Client: A tyrosine on one of the target's helices stands out at this site, with the nanobody's framework and loops gathered around it. The target is YesN, a two-component response regulator from Bacillales, possibly just one domain of it.

Target: MIKLLIVDDEQIERDAMKAILQRSFPQLIIELAKNGKIAIEKSQVFKPDVMLMDIKMPGMSGLEAIERISEDSSNIKFIMVTAYDSYDYARSAIKLGVRDYLLKPSKLSEIKEIVGKVLNEIEIERSKMNQFTN

Starting nanobody: QVQLVEYGGGSVQAGGYLRLSCVASGSTFGIILMGWYRQAPGKERELVASIFSSRRTKYADSVKGRFTISRDNAKNTVYLQMNSLKPEDTAVYYCAALRFGYRPSEYWGQGTQVTVSS

Consultant: That is target Y87, numbering each chain sequentially rather than by an antibody scheme. Every structure and outcome here comes from computation, with nothing measured in an assay.

Client: Is F52N/R55H/R56G, in CDR2, tolerated without loss of affinity?

Consultant: Yes, predicted affinity even improves, so this mutant becomes the incumbent. Binder N52 keeps the phenylalanine's contacts with target D85 and L103 and adds a hydrogen bond to D85. Glycine at binder 56 gives up a salt bridge to D85, and neither residue at 55 makes steady contact. No single edit can take the credit.

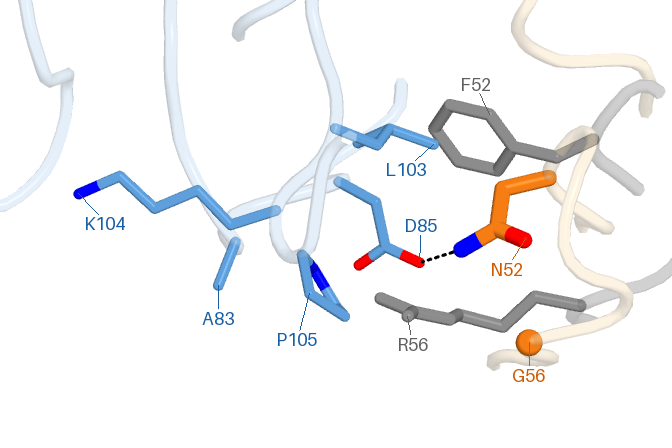
F52N and R56G near target D85 and L103, with old side chains gray, new ones orange and target residues blue. Dashes in these pictures mark polar contacts in a single prediction; the discussion ignores those that don't recur across predictions.

Client: Is the N52F mutant a stronger binder?

Consultant: No, it is predicted to be weaker. The ring reaches target Y101 but cannot hydrogen-bond to D85, which may matter more in this setting. N52 stays.

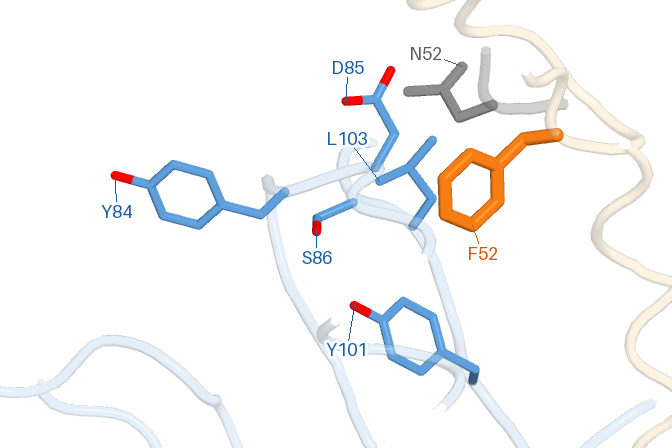
N52F with target D85, Y101 and L103.

Client: Can I32V/G56R/S105E out-bind the incumbent?

Consultant: No, it falls short in the model. In CDR1, binder 32 loses its packing on target L103. Binder R56 meets L103 and hydrogen-bonds to the target K104 backbone, while binder K58 loses its salt bridge to target D85. Position 105 in CDR3 only grazes the target either way. The blame cannot be divided, and none of these edits is kept.

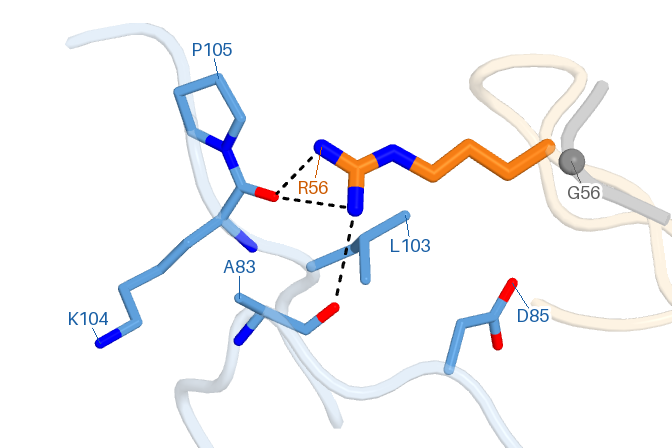
G56R with target D85, L103 and K104.

Client: Is L33V/N52F/Y102R worse at binding than the incumbent?

Consultant: No, it is predicted to be better, and it takes over. Binder V33 still rests on target Y87, and binder F52 now lies against target D85, S86, Y101 and L103. In CDR3, binder 102 trades a hydrogen bond to the target R99 backbone for contact with target E121, and binder E106 gains a hydrogen bond to Y87. Since N52F loses alone, its value may depend on its neighbors; perhaps the smaller valine leaves the ring more room.

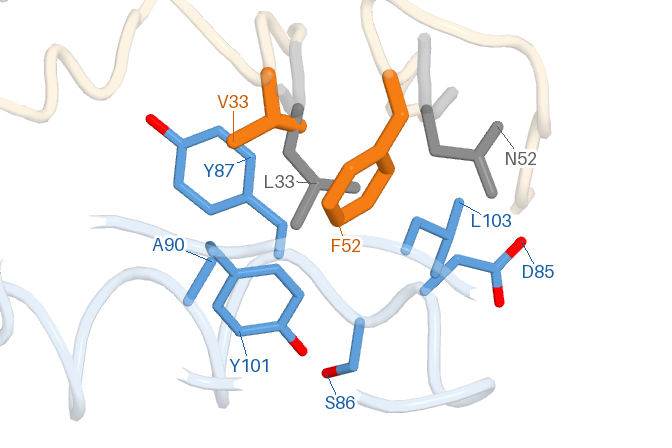
N52F and L33V with target D85, S86, Y87, Y101 and L103.

Client: Does F52Y/R99L/R102Y bind less well than the incumbent?

Consultant: Yes, far less well by prediction, so it is dropped. In the incumbent, binder F52 is well packed, binder R99 only brushes target I94, and binder R102 meets target E121. The mutant has no reliable placement on the target, so contacts cannot show which edit is responsible.

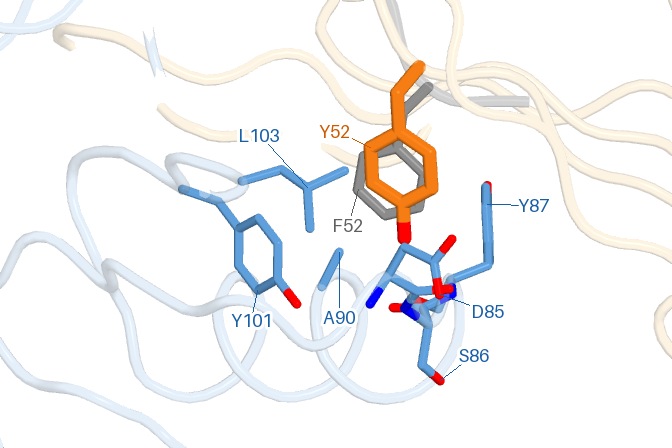
F52Y with target D85, S86, Y101 and L103.

Client: If F100L is made in CDR3, does binding suffer?

Consultant: Yes, predicted binding suffers badly. Binder F100 sits among target A90, A93, I94, V98, R99, D100 and Y101. Leucine loses A90, A93 and V98, which suggests it is too small to reach the hydrophobic part of this pocket. F100 stays.

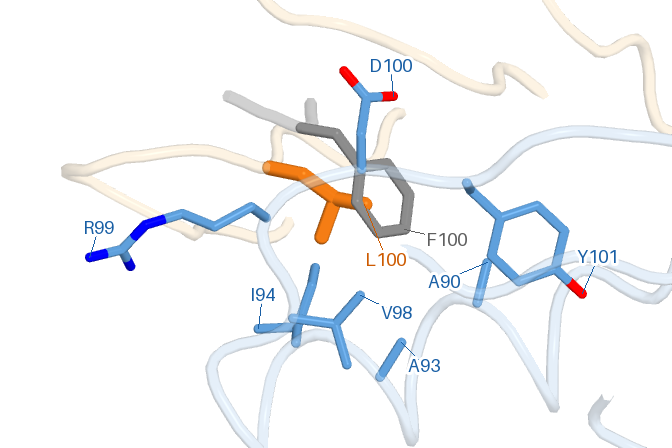
F100L with target A90, A93, I94, V98 and Y101.

Client: Is P104G tolerated without loss of affinity?

Consultant: Yes, computed affinity even rises, making this the incumbent. Binder 104 gives up most of its contact with target I94, while over in CDR2, binder H55 gains a hydrogen bond to the target K104 backbone. Replacing rigid proline with flexible glycine may let CDR3 and the whole binder settle differently.

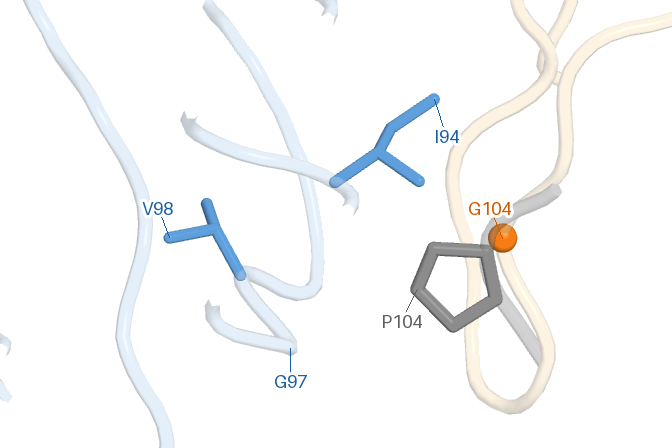
P104G with target I94 and V98.

Client: Is the L98F mutant a stronger binder?

Consultant: No, it is predicted to be much weaker, and leucine stays. Binder L98, in CDR3, nestles against target Y87, A90, R91 and I94. With phenylalanine, no dependable complex emerges, possibly because the ring is too bulky for that helix face.

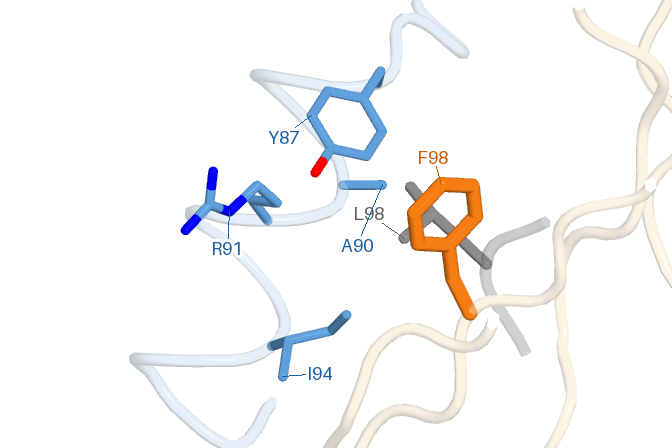
L98F with target Y87, A90, R91 and I94.

Client: Can I32V by itself out-bind the incumbent?

Consultant: Yes, the model says it can, and it is carried forward. Binder I32 only skims target D100 and Y101, whereas the shorter valine packs against Y101, apparently a better fit. Its earlier loss comes with other edits and a different background, so an edit can be misjudged by its company.

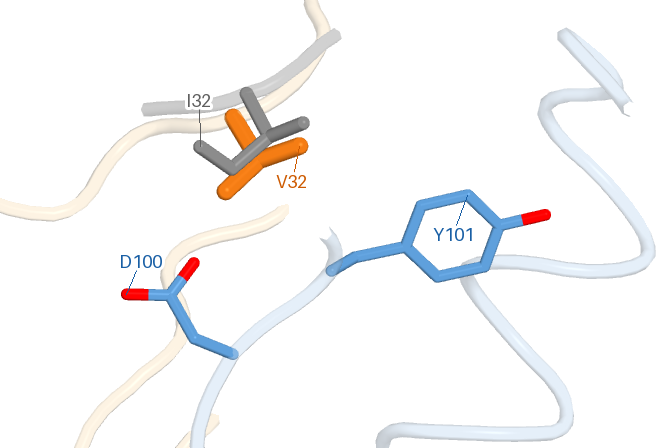
I32V with target D100 and Y101.

Client: Is G101A, in CDR3, worse at binding than the incumbent?

Consultant: Yes, it is predicted to be worse. Binder G101 makes a backbone-to-backbone hydrogen bond with target R99. Alanine loses it and only grazes target V98 and R99, and binder F29 comes off target K117. Even a methyl group seems to disturb this close approach, so glycine stays.

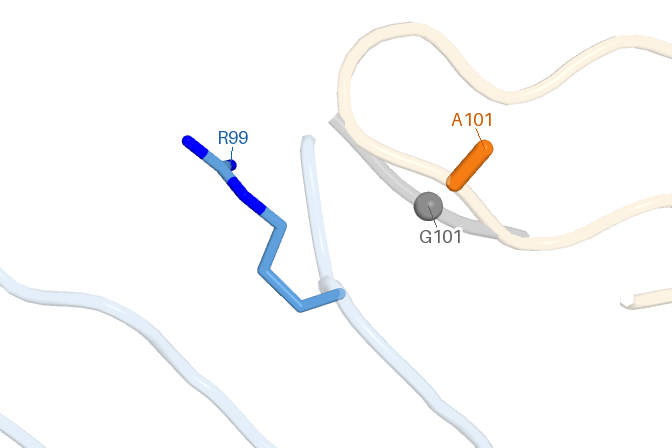
G101A with target R99.

Client: Does G101D bind less well than the incumbent?

Consultant: Yes, much less well in the model, and it is discarded. The same backbone bond and F29 contact disappear, and the aspartate forms no salt bridge with target R99. As with alanine, the position probably needs glycine's small size or backbone freedom.

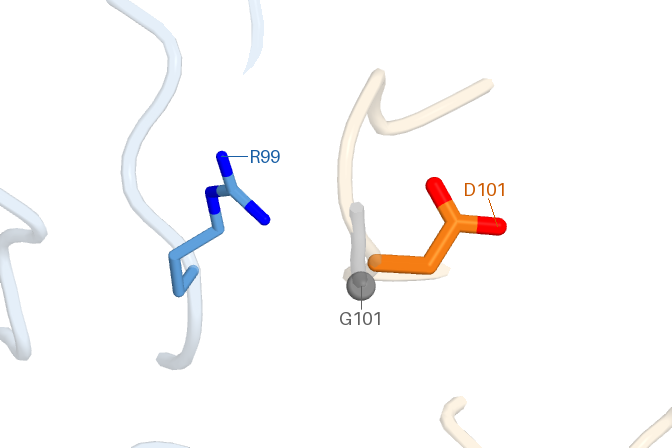
G101D with target R99.

Client: If F52L is made, does binding suffer?

Consultant: Yes, the predicted loss is large. Leucine keeps target D85 and L103 but loses S86 and Y101. Binder H55 lets go of target L103 and K104, binder K58 loses its salt bridge, and binder R102 ends up near the like-charged target R99. In this background the ring appears to hold CDR2 in position, so F52 stays.

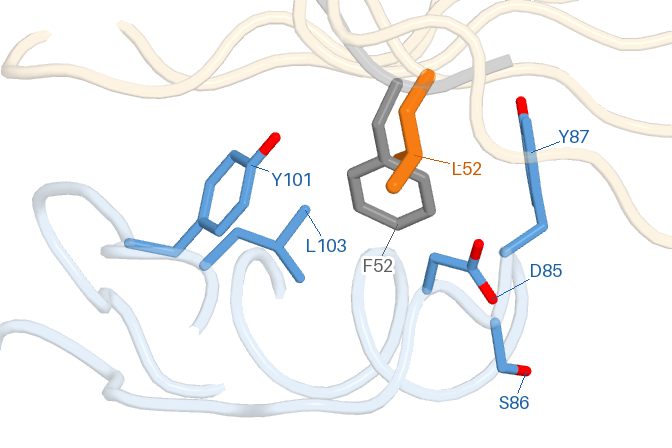
F52L with target D85, S86, Y101 and L103.

Client: With V32 now in place, is L98F tolerated without loss of affinity?

Consultant: No, predicted affinity again drops sharply. The leucine's fit against the target helix gives way to a complex too uncertain to interpret. V32 does not rescue it, and L98 stays.

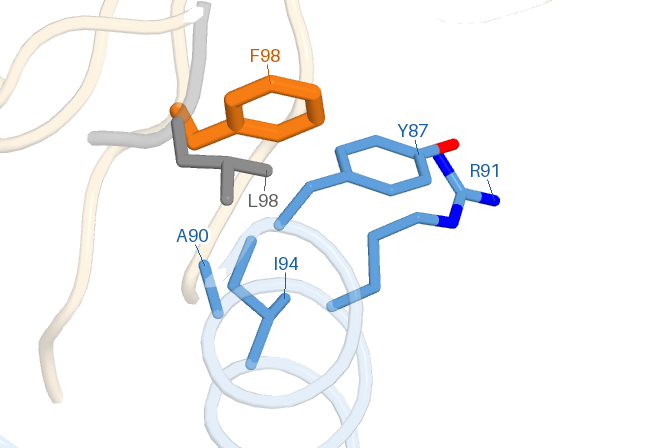
L98F beside target Y87, A90, R91 and I94.

Client: Is the L98Y mutant a stronger binder?

Consultant: No, it is expected to be far weaker, and it is not kept. Tyrosine also leaves no credible binding arrangement. Both aromatics failing suggests that the space between target Y87 and I94 suits a compact aliphatic side chain.

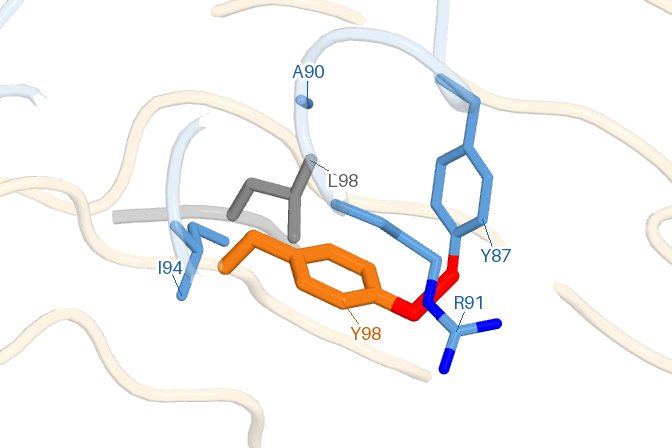
L98Y with target Y87, A90, R91 and I94.

Client: Can F29T, in CDR1, out-bind the incumbent?

Consultant: No, the prediction is about a tie, so the incumbent stands. Binder F29 leans on target K117, which threonine hardly reaches. That contact seems dispensable, which also suggests that the lost backbone bond matters more in the G101 mutants.

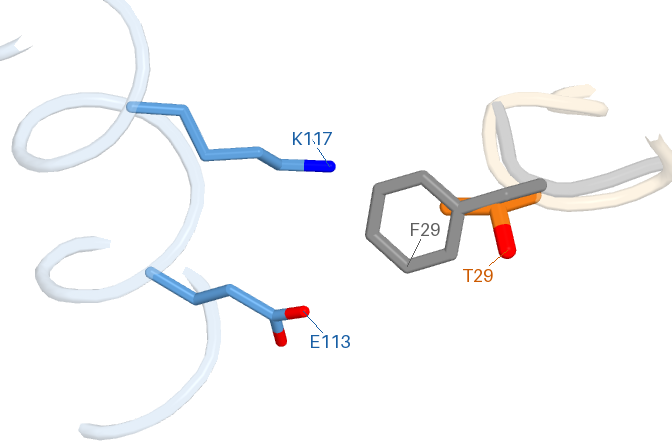
F29T with target E113 and K117.

Client: Which design is best overall?

Consultant: The one carrying I32V/L33V/R55H/R56G/Y102R/P104G. It is predicted to bind far better than the start, with a confidently modelled interface.

Final nanobody: QVQLVEYGGGSVQAGGYLRLSCVASGSTFGIVVMGWYRQAPGKERELVASIFSSHGTKYADSVKGRFTISRDNAKNTVYLQMNSLKPEDTAVYYCAALRFGRRGSEYWGQGTQVTVSS

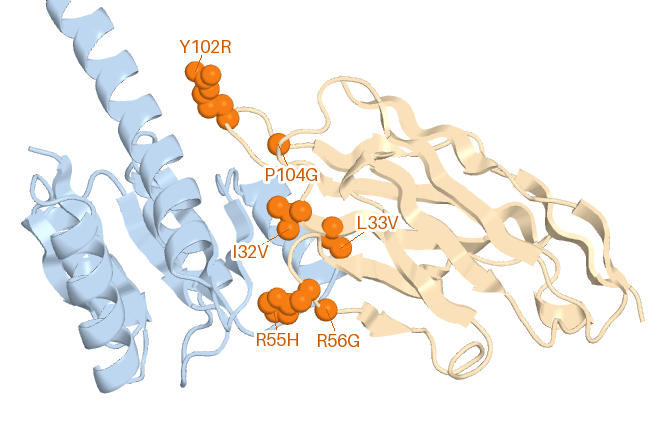
The whole final complex, with the target pale blue, the binder pale orange and side chains that differ from the start as orange spheres.

Client: What does this target want from a binder?

Consultant: The predictions favor a closely fitted CDR3: leucine at binder 98 against the helix bearing target Y87, phenylalanine at 100 in the pocket by target A90, A93 and I94, and glycine at 101 for the backbone bond to target R99. They also favor glycine over proline at binder 104, valine at 32 against target Y101 and, in the final background, phenylalanine at 52 spanning target D85, S86, Y101 and L103.

Binder V33, Y37 and S50 surround target Y87, while binder K58 and E106 pair with the opposite charges of target D85 and R91, though none of these is tested alone. Binder 29 looks forgiving. The predictions argue against aromatics at binder 98, leucine at 52 or 100, and adding a side chain at 101.